# A minibinder against an AsnC-type protein

The starting design is an 88-residue minibinder that lays a helix and a small sheet against an HTH AsnC-type domain-containing protein from Ferroplasmaceae.

Target sequence: MVIKILIRNSRISVKDISRQLGISQPTVKKRITQMLDSGIIQNFACNIDMAKFGYNLTFITMVRIVNANNSEKIAYKLMKISSISSVDMITGEYDLILRGYAKNQDDLYYILSKIQSIEGIDHLFTNIVIKSLGNKTVIPE

Starting binder: MRRRRRLRARFRRRSQRAFLSAVRRFLRRRGDSGVRIESADVFENSNGFFVFILVARVDSDGKRYVFFFHQRFRNRSEAESVIRILQR

Predicted structure:
Amino acid sequence: MVIKILIRNSRISVKDISRQLGISQPTVKKRITQMLDSGIIQNFACNIDMAKFGYNLTFITMVRIVNANNSEKIAYKLMKISSISSVDMITGEYDLILRGYAKNQDDLYYILSKIQSIEGIDHLFTNIVIKSLGNKTVIPE
Amino acid sequence: MRRRRRLRARFRRRSQRAFLSAVRRFLRRRGDSGVRIESADVFENSNGFFVFILVARVDSDGKRYVFFFHQRFRNRSEAESVIRILQR
């Protein structure tokens, strides 16, 4: 499938996809356009090593919200903070889990204070990532 | 004072207990006697009183891992009381 090839290498040419799948280049282009238009492909982006840009701390923060009915609204506000890379609504004692990047401990304190300043947040519990073993896109079946 | 009244009206009494419980559970994790509070501070800004609890764990090789607990409180007395309870 076209999507599986792109997950492995999104810089691959339409010509090479056409060759691998035995379908025409116009058909490949049409399928990619359709996946973009439908939102199956959200965007094309590269993964980078944030440490190379001076972000020496990767952190994971669990967020407890005073009124859980506000969790989704608060999650969207958190996504607007540029140093936060993901926010998930979760089950359990905490309502949200987020991942972010900080340059150093002073920057981390600034970011956490910015998070806590959002109305409706009860408290934060933050872990520092000691080693990242990588990321991969799961190939759908 | 409107800001402070709003903060007090929005803080639920259960949130203070939840924070204390979360910190205490972490400090008493099974098999982890090297876990302790390294610092506990109160900061004030226009949004309230904030408690930062820095917890460290030192493993058998001497490697140090840090964790943070962070909460906003209605007033300084509550924030300082929470710190006193955790550090006795």
């Amino acid at each position: 499938m076209v999507i599986k090839i792109l997950i492995r290498n999104s810089r691959i040419s339409v010509k090479d996809i056409s060759r691998q799948l035995g379908i025409s280049q116009p058909t490949v282009k049409k399928r990619i356009t359709q996946m973009l238009d439908s939102g199956i492909i959200q965007n094309f982006a590269c993964n980078i090593d944030m440490a190379k840009f001076g972000y020496n701390l990767t952190f994971i923060t669990m967020v407890r919200i005073v009124n859980a009915n506000n969790s989704e609204k608060i999650a969207y506000k958190l996504m607007k903070i540029s140093s936060i890379s993901s926010v998930d609504m979760i089950t359990g004692e905490y309502d949200l889990i987020l991942r972010g990047y900080a340059k150093n401990q002073d920057d981390l304190y600034y970011i956490l204070s910015k998070i806590q300043s959002i109305e409706g947040i009860d408290h934060l519990f933050t872990n520092i990532v000691i080693k990242s073993l990588g990321n991969k896109t799961v190939i759908p079946e | 004072m409107r800001r402070r009244r709003r903060l007090r009206a929005r803080f639920r009494r259960r949130s203070q207990r939840a924070f204390l419980s979360a910190v205490r559970r972490f400090l008493r994790r099974r098999g982890d006697s090297g876990v302790r509070i390294e610092s506990a501070d109160v900061f004030e800004n226009s949004n309230g009183f904030f408690v930062f609890i820095l917890v460290a764990r030192v493993d058998s090789d001497g490697k140090r891992y840090v964790f943070f607990f962070h909460q906003r409180f209605r007033n300084r007395s509550e924030a300082e009381s929470v710190i006193r309870i955790l550090q006795r």

Every structure and binding outcome here comes from computation rather than measurement.

The binder's third strand pairs with a target strand, its Phe68 and His70 making backbone hydrogen bonds to target Thr126 and Leu124. Binder Phe26, Phe67 and Phe69 gather around target Phe125, while the binder's second strand meets a target helix.

Each variant makes swaps in the parent sequence, the best binder so far, and its swaps carry forward only if it improves on that parent.

## The paired strands and their neighbours

Following p.Leu54Phe and p.Phe68Trp, how does the binder compare with the parent sequence? It is predicted to bind far worse. Binder Leu54 only grazes target Gln105, but Phe68 nestles among target Gln105, Leu108, Thr126 and Ile128. The variant has no reliable pose, so crowding by the larger side chains is only an inference.

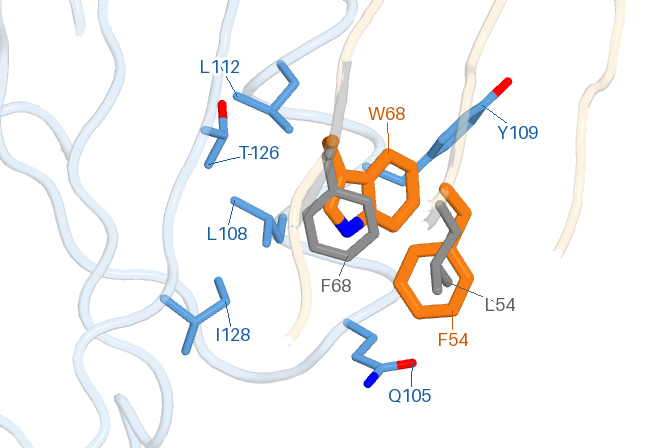
Swaps p.Phe68Trp and p.Leu54Phe near target Gln105, Leu108 and Ile128, with old side chains gray, new ones orange and target residues blue. Dashes in these pictures mark polar contacts in a single prediction; some don't hold up in repeat predictions, and the text doesn't count them.

How does binding shift, if at all, with p.Arg12Asn, p.Phe69Tyr and p.Arg72Lys? Predicted binding shifts downward. In the parent, Arg12 has no lasting contact, Phe69 rests on target Phe125, and Arg72 on target Gln116. An added hydroxyl may suit the aromatic cluster poorly, but the variant's placement is uncertain and no swap is isolated.

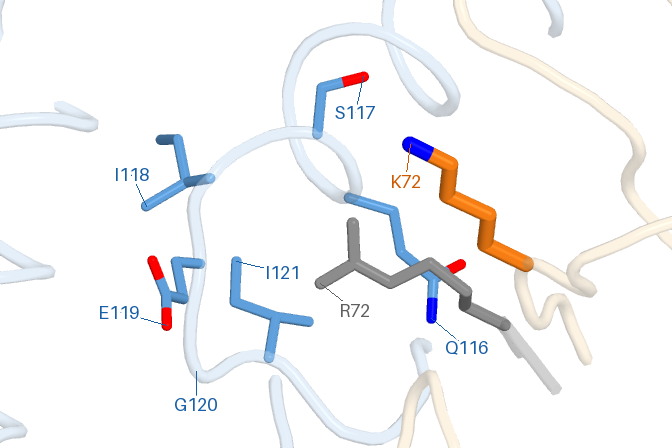
The p.Arg72Lys swap beside target Gln116, Ser117 and Glu119.

Do p.Phe26Tyr, p.Asn47Pro and p.Phe50Tyr make a stronger binder, a weaker one, or no change? A weaker one, by prediction. The original rings lie against target Phe125 and Gln116, and binder Asn47 hydrogen-bonds to target Ser117. No dependable pose emerges, though proline lacks asparagine's amide and the new hydroxyls could be costly to bury.

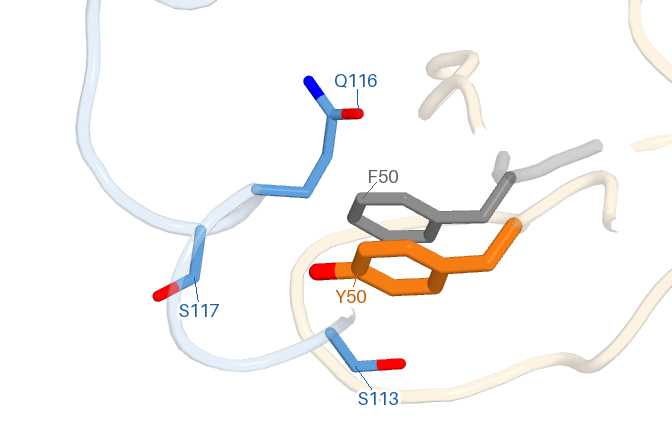
The p.Phe50Tyr swap beside target Ser113, Gln116 and Ser117.

How do p.Arg10Tyr, p.Leu54Ala and p.Arg72Tyr change affinity? They are expected to lower it. Of these binder residues, only Arg72 makes substantial contact, with target Gln116. The new contacts are unresolved; a rigid ring might fit there poorly, or trimming Leu54 might loosen the binder's fold.

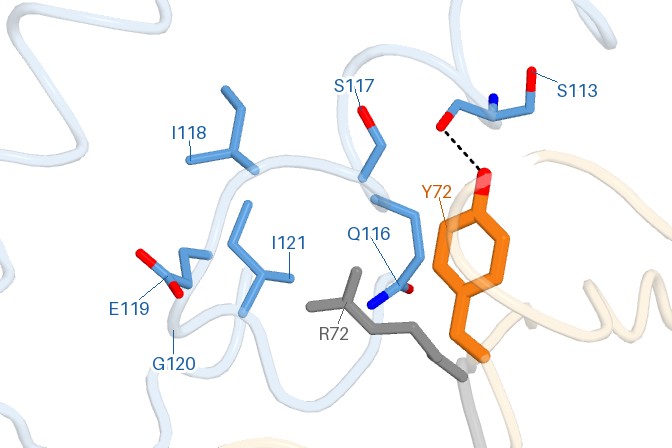
The p.Arg72Tyr swap near target Ser113, Gln116 and Glu119.

What consequence do p.Arg10Lys, p.Arg25His and p.Phe69Met have? Modelled binding becomes much weaker, with no trustworthy pose. Binder Arg25 forms a salt bridge with target Glu93, which a shorter, mostly neutral histidine is unlikely to keep. Methionine also removes a ring from beside target Phe125, so either change could contribute.

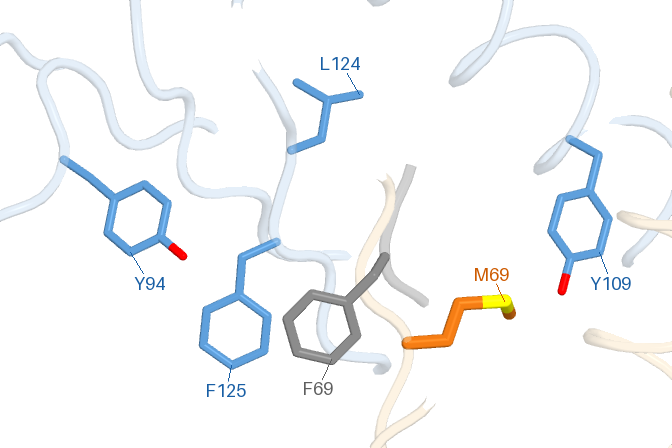
The p.Phe69Met swap near target Tyr94 and Phe125.

With p.Leu54Phe and p.Phe68Gln, how does the variant compare with its parent? It is computed to bind far worse and cannot be placed reliably. Glutamine would bring a polar amide toward hydrophobic target Leu108 and Ile128. However, this variant shares p.Leu54Phe with the tryptophan variant, so position 68 cannot take all the blame with certainty.

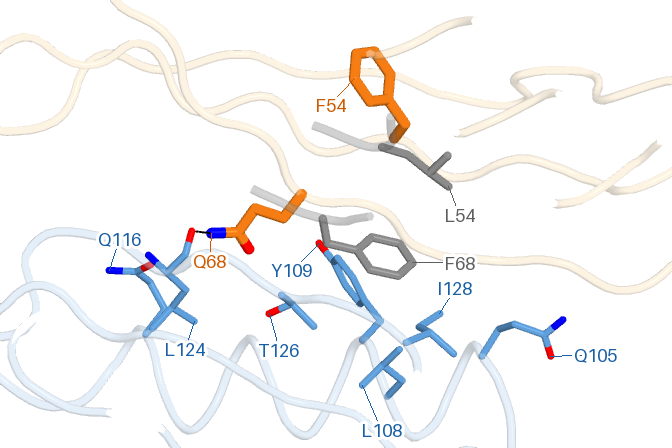
Swaps p.Phe68Gln and p.Leu54Phe near target Gln105, Leu108 and Ile128.

## The binder's helix and sheet

Which way does binding move with p.Leu7Arg, p.Ala18Arg and p.Phe69His? The prediction moves downward. Binder Leu7 has no regular target partner, Ala18 touches target Arg64, and Phe69 meets target Phe125. Without a settled pose, charge repulsion and a more polar ring in the aromatic cluster both remain possible explanations.

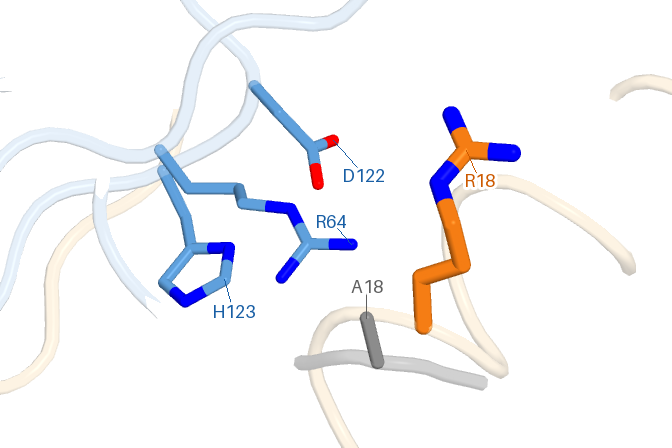
The p.Ala18Arg swap beside target Arg64, Asp122 and His123.

Is a variant with p.Ala22Arg, p.Phe68Leu and p.Phe69Val stronger, weaker or unchanged? It is a weaker binder in the model. Binder Ala22 just brushes target Tyr94 and His123, where arginine may lack room. The strand swaps shrink side chains facing target Leu108 and Phe125, possibly leaving gaps, though the new arrangement is uncertain.

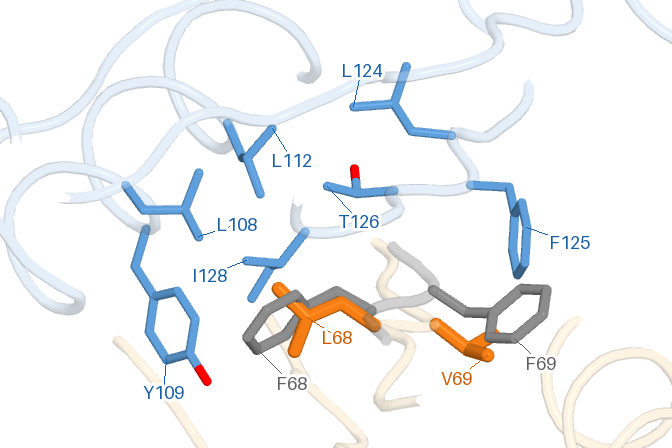
Swaps p.Phe68Leu and p.Phe69Val near target Leu108, Phe125 and Ile128.

What do p.Arg10Lys and p.Phe67Leu do to affinity? They sharply lower the predicted affinity, leaving no credible pose. Binder Phe67 covers target Phe125 and Asn127, whereas Arg10 has no persistent contact. Losing the broad ring is the likelier cause, although p.Arg10Lys also appears in an earlier steep drop.

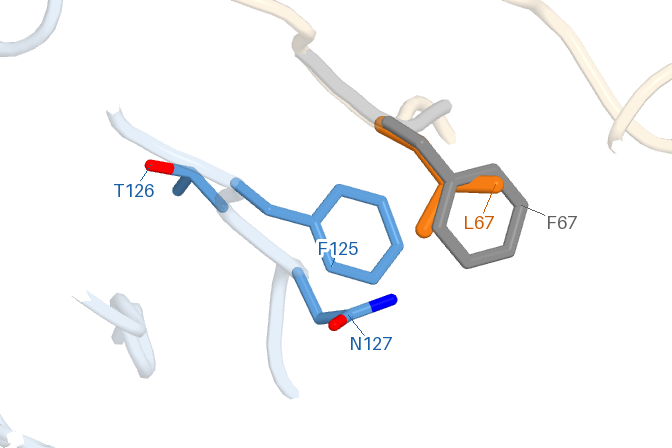
The p.Phe67Leu swap beside target Phe125, Thr126 and Asn127.

What follows from p.Ala18Arg and p.Asn45Arg? Predicted binding becomes stronger, and this variant becomes the parent sequence. Binder Arg18 still touches target Arg64, despite their like charges, and now meets His123 and forms a salt bridge with Asp122. Binder position 45, previously unengaged, gains a hydrogen bond to target Ser113. Either swap could supply the gain, and the earlier loss involving p.Ala18Arg may reflect its companions.

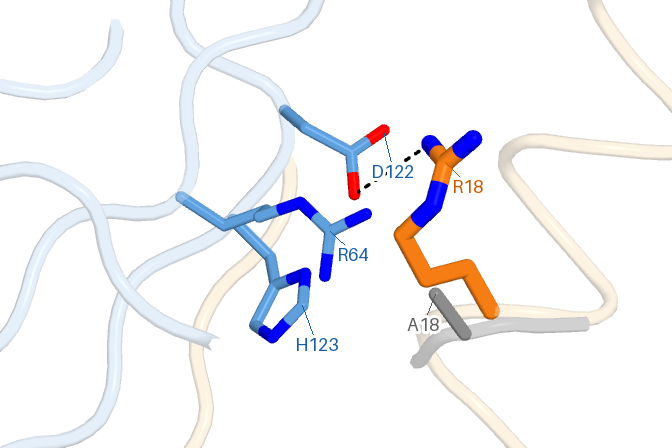
The p.Ala18Arg swap with target Arg64, Asp122 and His123.

## The sheet's aromatic side chains

After p.Phe26Met, p.Phe52Asp and p.Phe67Leu, how does binding compare with the new parent? It is predicted to be far worse, and the pose is unresolved. Binder Phe52 lies against target Tyr109 and Leu112, where burying aspartate's charge would probably be costly. The other swaps take rings away from target Phe125.

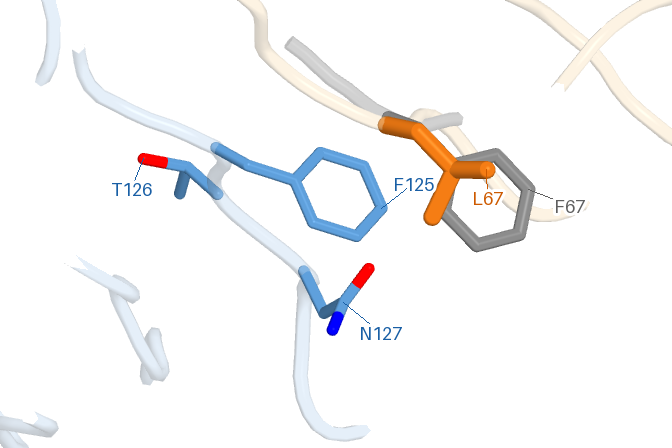
The p.Phe67Leu swap near target Phe125 and Asn127, with the variant laid onto the parent's pose.

Does binding shift with p.Arg18His, p.Phe50Gly and p.Phe68Leu? It shifts downward in the model. His18 loses the salt bridge to target Asp122, and Gly50 gives up packing against target Ser113 and Gln116. Leu68 keeps the backbone bond and meets target Tyr109 and Leu112, but leaves Gln105, Leu108 and Ile128. Elsewhere, binder Phe11, Ser15 and Asn47 lose contacts while Arg72 gains a hydrogen bond, suggesting a broadly loosened interface.

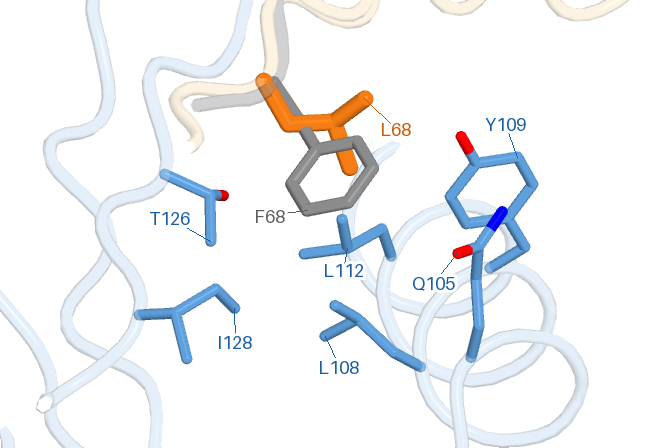
The p.Phe68Leu swap among target Leu108, Tyr109, Leu112 and Ile128.

Where do p.Phe68Tyr, p.Phe69Leu and p.Arg72Ala leave the binder: stronger, weaker or the same? Much weaker, by prediction, with no secure placement. Tyrosine may push a hydroxyl toward target Leu108 and Ile128, leucine offers target Phe125 no flat face, and alanine probably falls short of target Gln116. Their effects cannot be separated.

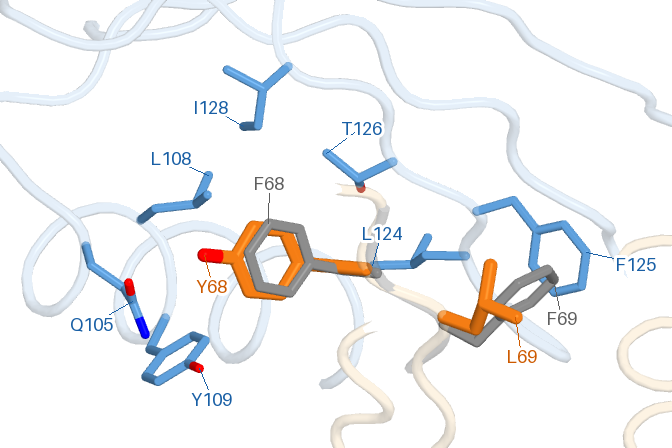
Swaps p.Phe68Tyr and p.Phe69Leu near target Leu108, Phe125 and Ile128.

How does affinity respond to p.Phe50Ile and p.Phe69Ser? It is expected to fall steeply. Binder Phe50 spans target Ser113 and Gln116, and Phe69 adjoins target Phe125. Branched isoleucine and small, polar serine plausibly cover these surfaces less well, although no firm pose confirms this.

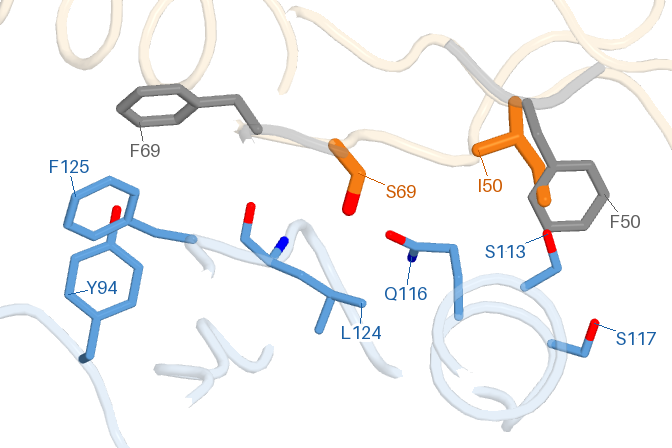
Swaps p.Phe50Ile and p.Phe69Ser near target Gln116 and Phe125, with the variant laid onto the parent's pose.

## The ends of the third strand

What effect do p.Gln71Thr, p.Arg74Tyr and p.Arg88Ser have? Computed binding becomes stronger, and all three swaps carry forward. Thr71 keeps glutamine's hydrogen bond to the target Asp122 backbone and its packing against His123, but drops the bond to the Asp122 side chain. Tyr74 replaces a salt bridge to target Glu119 with a hydrogen bond, while position 88 stays unengaged. Binder Ala22 now rests on target His123, and binder Arg72 bonds to the target Gln116 backbone. Threonine's preference for strands may help, but the contacts single out no cause.

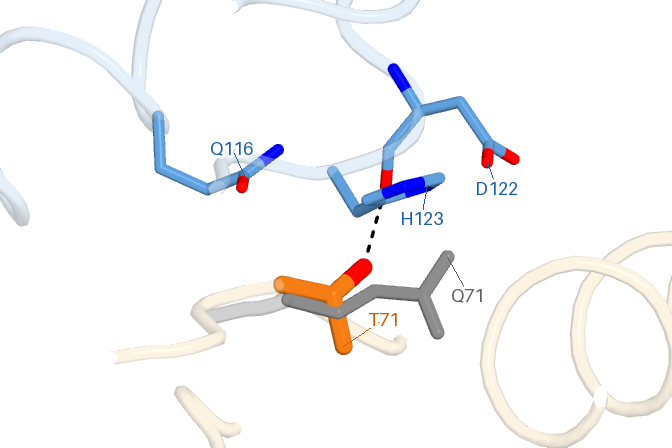
The p.Gln71Thr swap beside target Asp122 and His123.

Following p.Tyr65Val, p.His70Thr and p.Arg72Lys, how does the variant compare with the parent sequence? It is predicted to bind better, and the swaps are kept. Val65 still meets target Ile130. Thr70 stays against target Gln116 and paired with Leu124, but loses histidine's contacts with Leu112. Lys72 retains only packing against target Gln116, giving up contacts that include a salt bridge to Glu119. These losses do not explain the gain; valine and threonine may instead stabilize the strand.

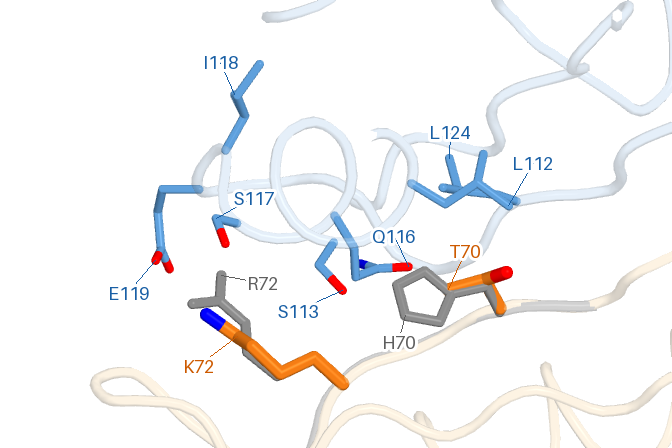
Swaps p.His70Thr and p.Arg72Lys near target Leu112, Gln116, Glu119 and Leu124.

## The whole interface

The best design, predicted to bind far better than the start, carries p.Ala18Arg, p.Asn45Arg, p.Tyr65Val, p.His70Thr, p.Gln71Thr, p.Arg72Lys, p.Arg74Tyr and p.Arg88Ser.

Final binder: MRRRRRLRARFRRRSQRRFLSAVRRFLRRRGDSGVRIESADVFERSNGFFVFILVARVDSDGKRVVFFFTTKFYNRSEAESVIRILQS

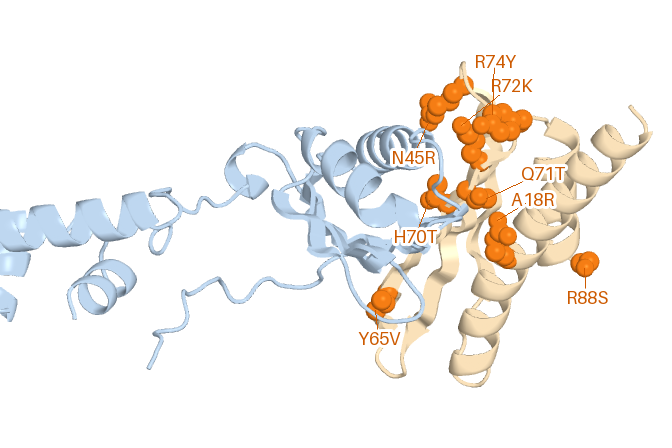
The final complex, with the target pale blue, the binder pale orange and side chains that differ from the start as orange spheres.

The predictions favor a binder strand paired with target Leu124 and Thr126 and surrounded by phenylalanines. Binder Phe68 fills the patch at target Leu108, Tyr109 and Ile128; binder Phe26, Phe67 and Phe69 enclose target Phe125; and binder Phe50 and Phe52 cover the target helix.

Around that core, they favor polar partners: binder Arg18 for target Asp122, Arg25 for Glu93, Arg45 for Ser113, Asn47 for Ser117 and Tyr74 for Glu119. Valine at binder position 65, threonine at 70 and 71, and lysine at 72 suit the strand in combination, though none is tested alone.

The predictions disfavor shrinking the core rings, enlarging them or making them polar. Every variant that replaces one is computed to bind worse, always alongside other swaps, so the better-supported course is to keep those phenylalanines and vary the rim.